# Mutational analysis of a minibinder against a LON substrate-binding domain protein

The target was the LON peptidase substrate-binding domain-containing protein from a Planctomycetota bacterium.

Target sequence: MRPPGQMPLFPLPDHVLLPGVPAPYRVFEPRYRALVRDLLEIAPEQRWLAMPRLAMGWEADYADSPAFLPMASASLVTRIEPAADGQFHILVLGQVRVRLTEIPSSRPYRLASAEVVDDLTAAGEDATASMRRLLGHLTALGDRIDLPPEECARLLAAEDGHAQLVDRLASLLLAKADDRQDVLESRYLPQRIAIIERTLARFSEKQQSIGDRWKPSAN

Starting binder sequence: MSSFIDFIYESVLEELEEYYGGDEFDFDDFLDILDDIDDFTDEIIDFFSDTELRLLFYLVKRNFKLENE

Predicted structure:
């Protein structure tokens, strides 16, 4: 799916959506309700937005125009359900890395131009070694959980899905927005894998509390 | 809303505390809890492979065990 050259922004504090990852959102702010209503006026396959993470210091300007980090996932809104008081529940699916440059908006929500950021393919570098190490860590977790051997083999044999698999694993394993943003900003697959490997290695060596990574940040 | 993982963990943890009271739960129990959350969660789960869901189950189970020790 190829994203449009510009799209609405739905920036949130301390939130990073990775490509290939679905996420549900409740839409209650007037500016973002206007965004969803505008999306309902266009074809479902064209309902793009980007969710850049807000930069440090966003609290002072949240209701206005806080700065955001320019690397984001261009994402599709795949489901829109009306809710009470003109609010919405939406399902958003991350699609592809883009670099955002804000442009003027005549609507209550912000707009940006979006430039697709392709992964780097380094000549002579062997991402296979990085992938084998990651899959080795996953296999060790499989020995400690009831993971079917055929599913482990399917992960190891994934020829055309490694990049998507790495992004989905990052979303499952990395609780901190900083770590997810580091993965998002890494154009180089072995570096994304290395970020995940550090997290898995801490689990294997020390049995450190997983809860510190999984506890919700807000409520 | 926080991330999907945070949402799933909180929903599963609450059900586990109420239903199991510290008893062992398995992957089928985990899937049953996920199926009972809502339609959005059902649609979200379909994006993940069985292996990815088993990994999530392991992470939830370890965290639940650590919090109850």
């Amino acid at each position: 799916m190829r994203p449009p050259g510009q799209m609405p922004l739905f920036p949130l504090p301390d939130h990073v959506l990775l490509p290939g990852v679905p996420a549900p959102y409740r839409v209650f702010e007037p500016r973002y309700r206007a965004l969803v209503r505008d999306l309902l006026e266009i074809a479902p396959e064209q309902r793009w937005l980007a969710m850049p993470r807000l930069a440090m210091g966003w609290e002072a300007d949240y209701a206005d125009s806080p700065a955001f980090l320019p690397m984001a996932s261009a994402s599709l809104v795949t489901r829109i359900e009306p809710a009470a008081d003109g609010q919405f529940h939406i399902l958003v699916l991350g699609q592809v890395r883009v670099r955002l440059t804000e442009i003027p908006s005549s609507r209550p929500y912000r707009l940006a131009s979006a430039e697709v950021v392709d992964d780097l393919t380094a000549a002579g570098e062997d991402a296979t070694a990085s992938m084998r190490r990651l899959l080795g860590h996953l296999t060790a977790l499989g020995d400690r959980i009831d993971l079917p051997p055929e599913e482990c083999a399917r992960l190891l044999a994934a020829e055309d899905g490694h990049a998507q698999l790495v992004d989905r694993l990052a979303s499952l394993l990395l609780a901190k927005a900083d770590d997810r943003q580091d993965v998002l900003e890494s154009r180089y697959l072995p570096q994304r894998i290395a970020i995940i490997e550090r997290t898995l290695a801490r689990f294997s060596e020390k049995q450190q509390s997983i809860g510190d990574r999984w506890k919700p940040s807000a409520n | 809303m926080s991330s999907f993982i945070d949402f799933i963990y909180e929903s599963v943890l609450e059900e586990l505390e109420e239903y199991y009271g510290g008893d062992e739960f398995d992957f089928d129990d985990f899937l049953d809890i996920l199926d009972d959350i809502d339609d959005f969660t059902d649609e979200i789960i379909d994006f993940f492979s069985d292996t990815e869901l088993r990994l999530l189950f392991y992470l939830v189970k370890r965290n639940f065990k650590l919090e109850n020790e």

All structures and binding outcomes were computational predictions, and none was tested by experiment.

## 1. Positions 43 and 67

The first step, E to D at positions 43 and 67, was predicted to be harmless, and the starting design remained the incumbent. In binder helix 3, the shorter D43 kept the salt bridge to target R79 and the contact with target L91. Position 67, in helix 4, had no stable partner either way.

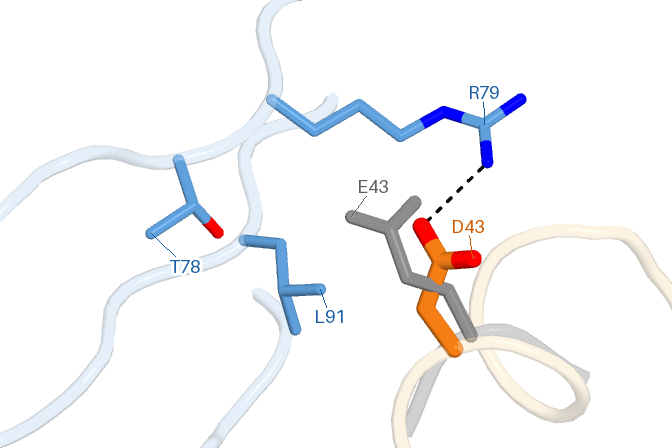
E to D at position 43, with the old side chain gray, the new one orange and target T78, R79 and L91 blue. Only one of the repeated predictions is pictured each time, with dashes for its possible hydrogen bonds; the discussion ignores those that don't recur across predictions.

## 2. Positions 40 and 56

With F to I at position 40 and L to D at position 56, predicted binding was far weaker. Binder F40 (helix 3) had rested against target R79, E81, H89, I90 and L91, and binder L56 (helix 4) against target W214. The variant could not be placed reliably, and lost hydrophobic packing at either site might have been responsible.

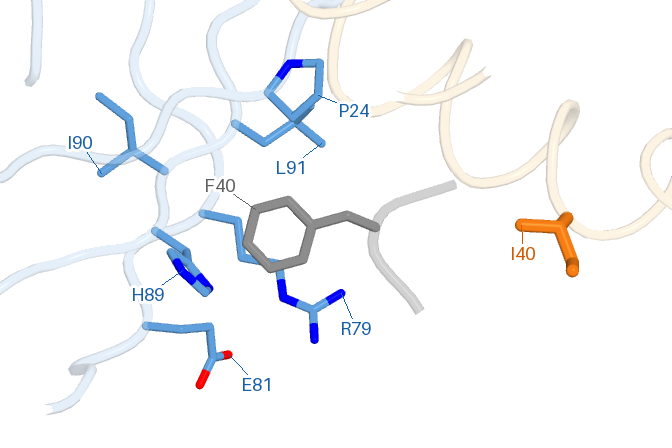
F to I at position 40, superimposed on the earlier pose near target R79, H89 and L91.

## 3. Positions 40 and 67

F to V at position 40, with E to Q at position 67, was predicted to be harmful. The small valine retained none of the ring's stable contacts, and the binder shifted, separating its E43 from target L91 and its I44 from target P22. Since position 67 stayed unengaged, the missing ring was the likelier cause.

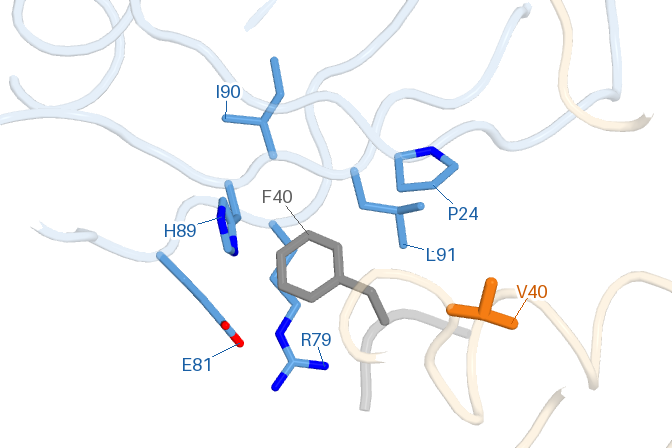
F to V at position 40, with target R79, E81, H89 and L91.

## 4. Positions 1, 7 and 44

M to S at position 1, F to Y at position 7 and I to M at position 44 strengthened predicted binding, giving a new incumbent. Binder Y7 (helix 1) gained contact with target P24, which M1 had only grazed. The flexible M44 (helix 3) kept isoleucine's target partners, P22, P24 and L91, while binder E43 gained a hydrogen bond to target T78. No single mutation could be credited.

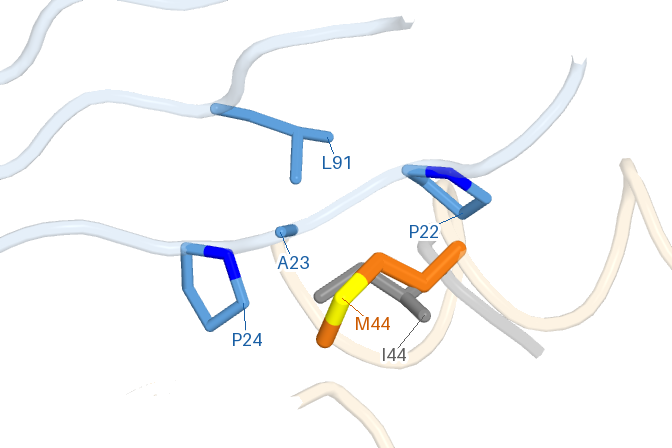
I to M at position 44, with target P22, A23, P24 and L91.

## 5. Positions 5, 7 and 52

This step combined I to V at position 5, Y to F at position 7 and E to R at position 52. Predicted binding was far weaker, with no dependable binding mode. Binder I5 had touched target L172, and binder E52 (helix 4) had formed a salt bridge with target R168. Charge repulsion there was plausible, although the helix 1 mutations could have contributed.

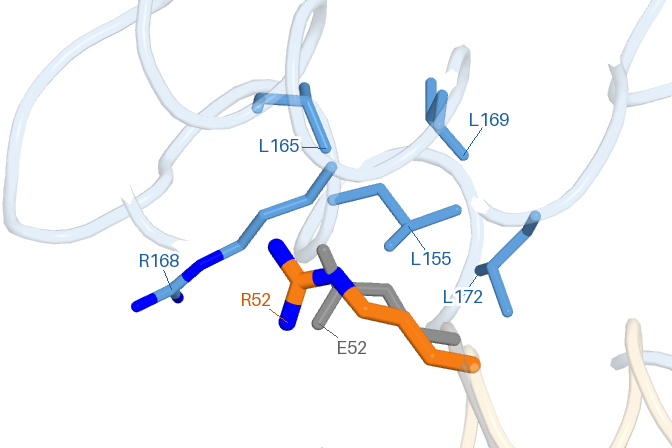
E to R at position 52, with target L165, R168 and L172.

## 6. Position 39

On its own, D to G at position 39 was predicted to be very harmful. This helix 3 aspartate had paired with target R79, despite lying near the like-charged target E81. Glycine made no stable contact and the binder moved, perhaps because it both removed the salt bridge and loosened the helix.

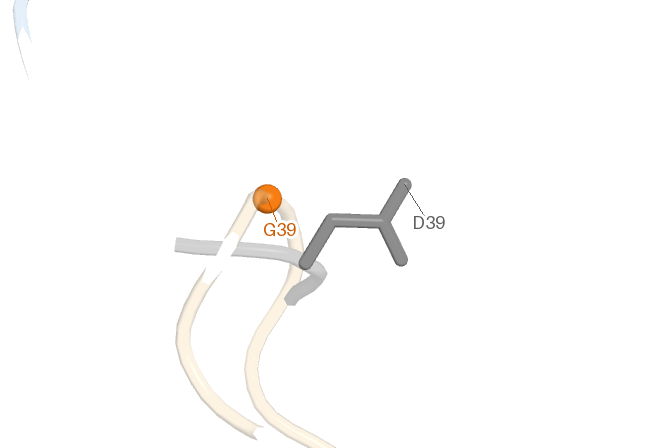
D to G at position 39, with the old binder superimposed on the new pose.

## 7. Position 2

S to G at position 2 left predicted binding essentially unchanged and was not kept. In the binder's N-terminal loop, contact with target Y25 gave way to glancing contacts with target H15, A23, P24 and Y25, suggesting that the serine contributed little.

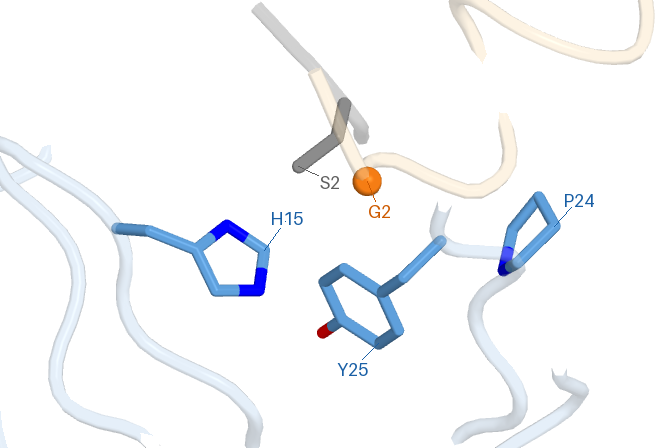
S to G at position 2, with target H15, P24 and Y25.

## 8. Position 52

Predicted binding was weaker after E to Q at position 52. The salt bridge to target R168 became a hydrogen bond, and the binder shifted, parting its L55 from target L173. Because glutamine resembles glutamate in size, the negative charge appeared to be what mattered.

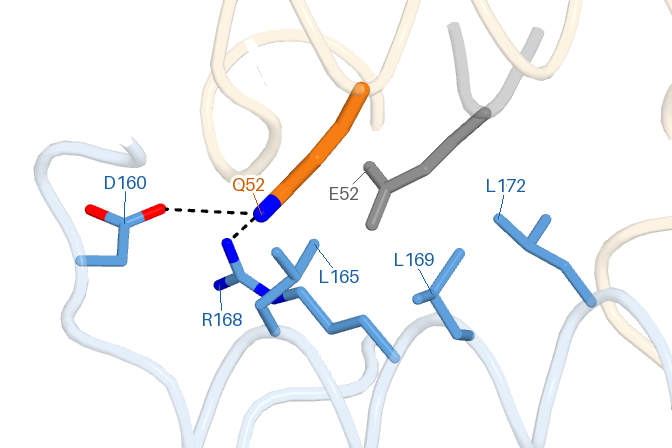
E to Q at position 52, with target L165, R168 and L169.

## 9. Position 40

F to Y at position 40 was predicted to be harmful. Tyrosine kept the same neighbours and added a hydrogen bond to the backbone of target H89, so the contacts did not explain the loss.

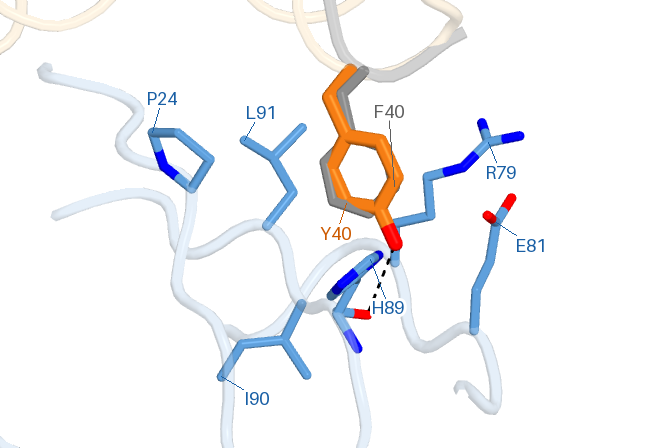
F to Y at position 40, with target E81, H89, I90 and L91.

## 10. Position 55

L to V at position 55 was predicted to be helpful and entered the incumbent. This helix 4 residue kept target L172 and L173 and added L169 as the binder repositioned, while binder L66 reached target K206. The shorter, branched side chain may have seated the helix better on this leucine-rich surface.

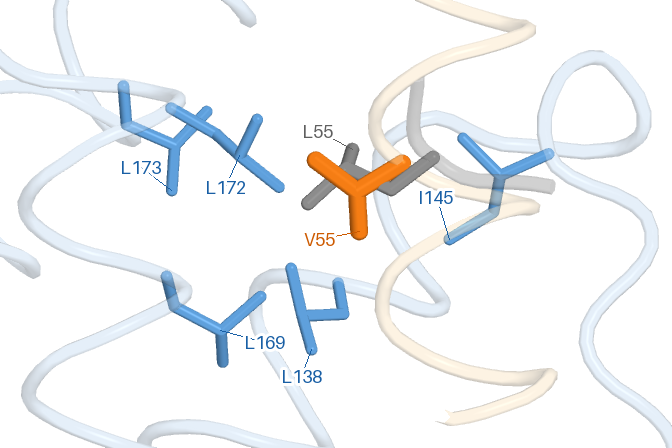
L to V at position 55, with target L169, L172 and L173.

## 11. Positions 43 and 54

Together, E to F at position 43 and R to F at position 54 made predicted binding far weaker. Binder E43 had bonded to target T78 and R79, and binder R54 (helix 4) to the side chain and backbone of target D146. The rings lay against target T78, L91 and L147, but this packing apparently could not replace the polar interactions.

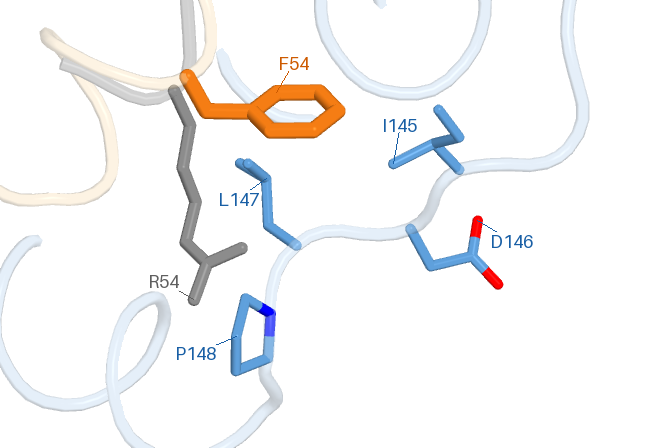
R to F at position 54, with target D146, L147 and P148.

## 12. Positions 5 and 54

Predicted binding was stronger with I to Y at position 5 and R to K at position 54, and both were carried forward. Binder Y5 lost contact with target L172, while binder K54 kept the hydrogen bond to the target D146 backbone without the salt bridge. Although binder M44 gained target A23, the other changes were losses, leaving the improvement largely unexplained.

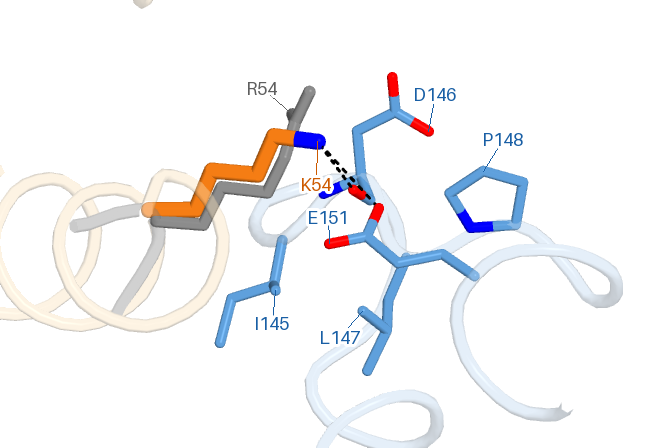
R to K at position 54, with target D146, P148 and E151.

## 13. Positions 47 and 59

F to H at position 47, with L to G at position 59, was predicted to be harmless but was not adopted. Binder H47 (helix 3) preserved contact with target P22 and L93 and the backbone hydrogen bond to target R168. Binder G59 (helix 4) only brushed leucine's target partners, L172, L173 and F203. A shift brought binder Y5 and F48 onto target L172, possibly compensating.

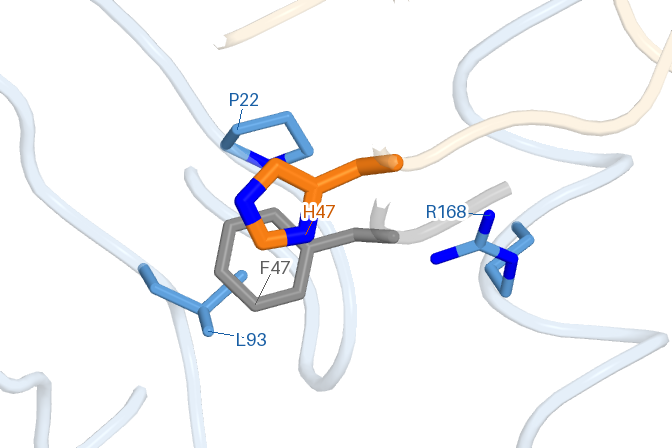
F to H at position 47, with target P22, L93 and R168.

## 14. Positions 56 and 65

L to P at position 56 and K to R at position 65 weakened predicted binding sharply, leaving the binder's placement uncertain. Binder L56 had leaned on target L172, whereas K65 had no lasting partner. Proline, lacking a backbone amide hydrogen, probably disrupted helix 4, though it was not tested alone.

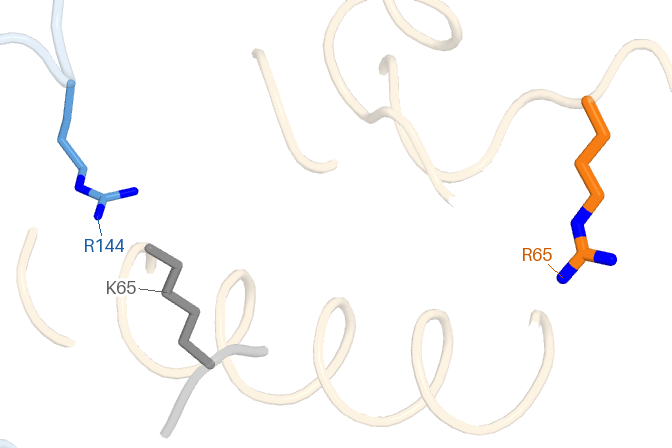
K to R at position 65, superimposed on the earlier pose, with target R144.

## 15. Positions 66 and 67

The pairing of L to V at position 66 and E to L at position 67 was predicted to be harmful. Both positions, late in helix 4, went from no stable contact to skimming target R213, which offered no clear explanation.

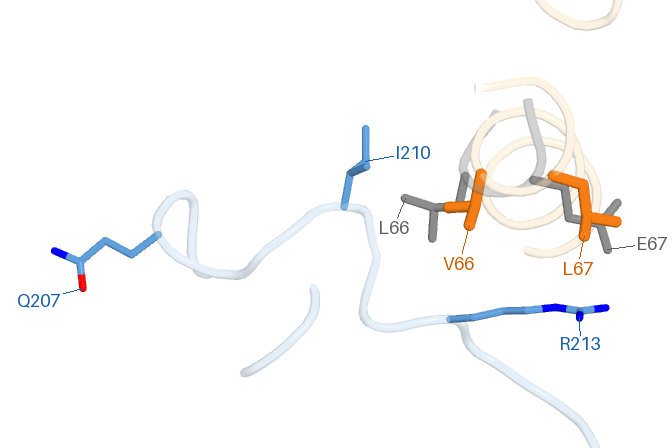
L to V at position 66 and E to L at position 67, with target Q207, I210 and R213.

## 16. Positions 40 and 43

When F to Y at position 40 accompanied E to K at position 43, predicted binding was weaker. Binder K43 lost the bonds to target T78 and R79 and placed a positive charge beside that arginine. Binder Y40 again bonded to the target H89 backbone, but as it had been unfavourable alone, the cost of the charge reversal remained uncertain.

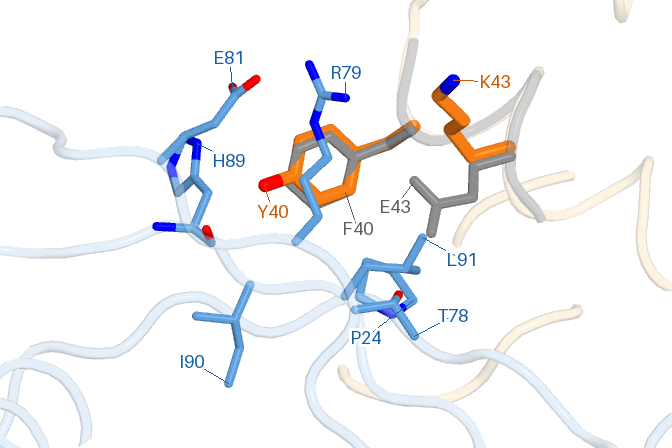
F to Y at position 40 and E to K at position 43, with target T78, R79 and H89.

## 17. Positions 6 and 61

D to N at position 6 and K to H at position 61 were predicted to be neutral, so the incumbent stood. In helix 1, binder N6 lost only faint contacts with target P216 and S217. In helix 4, binder H61 replaced a like-charge approach to target R144 with a hydrogen bond and packing, without evident net benefit.

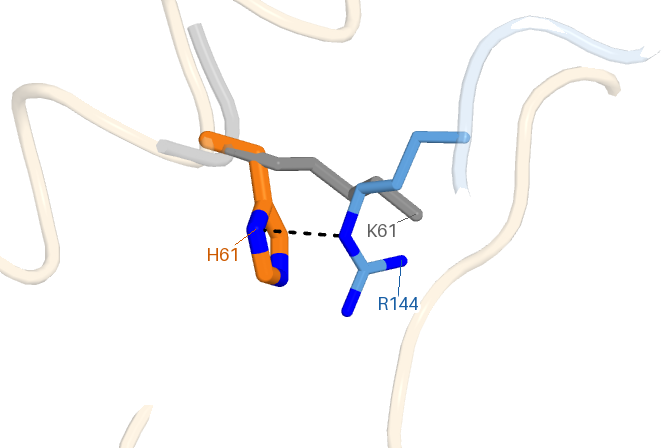
K to H at position 61, with target R144.

## 18. Positions 62 and 67

R to G at position 62, with E to T at position 67, was predicted to be very harmful. Binder R62 (helix 4) had lain against target F203 and hydrogen-bonded to target Q207. Glycine did neither, and the binder shifted, breaking the bond from its K54 to target D146. With position 67 still unengaged, the glycine substitution was the more probable cause.

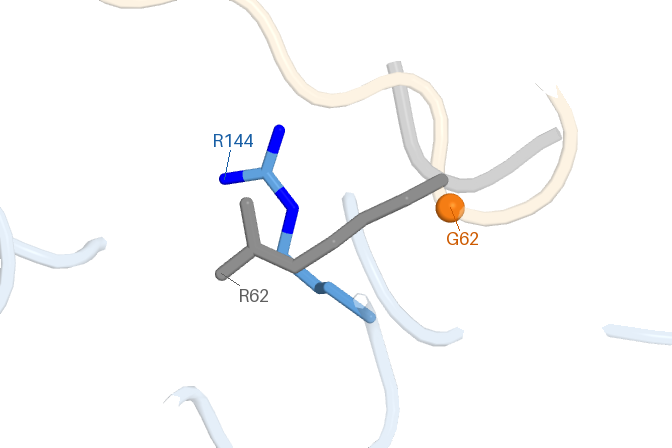
R to G at position 62, with the old binder superimposed on the new pose and target R144 drawn.

## The final design and the target's preferences

The best design emerged from step 12 and carried S1, Y5, Y7, M44, K54 and V55. Its interface was modelled with confidence, and its predicted binding was far stronger than that of the starting design.

Final binder sequence: SSSFYDYIYESVLEELEEYYGGDEFDFDDFLDILDDIDDFTDEMIDFFSDTELKVLFYLVKRNFKLENE

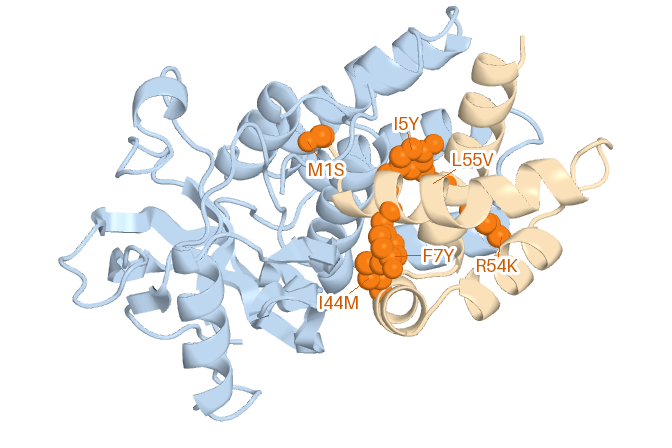
The final complex, with the target pale blue, the binder pale orange and side chains differing from the start as orange spheres.

Binder helices 3 and 4 carried most of the interface. In helix 3, the predictions favoured phenylalanine at position 40 over smaller side chains or tyrosine, and acidic residues at 39 and 43 near target R79. The surface around target P22 and P24 accommodated binder Y7, M44 and a ring at 47.

In helix 4, they favoured a negative charge at 52 facing target R168, with valine at 55 and leucine at 56 against the target's leucine patch. Lysine at 54 suited the target D146 backbone, and arginine at 62 suited target F203 and Q207, although positions 43, 54, 56 and 62 were varied only in combination. Binder Y58 contacted target L141, R144, I145 and F203 but was never mutated.

The predictions argued against removing the charge at 52, placing aromatic or basic residues at 43, introducing aspartate or proline at 56, and using glycine at 39 or 62. Glycine was tolerated at 2 and, alongside H47, at 59, so a modelled contact did not by itself make a side chain necessary.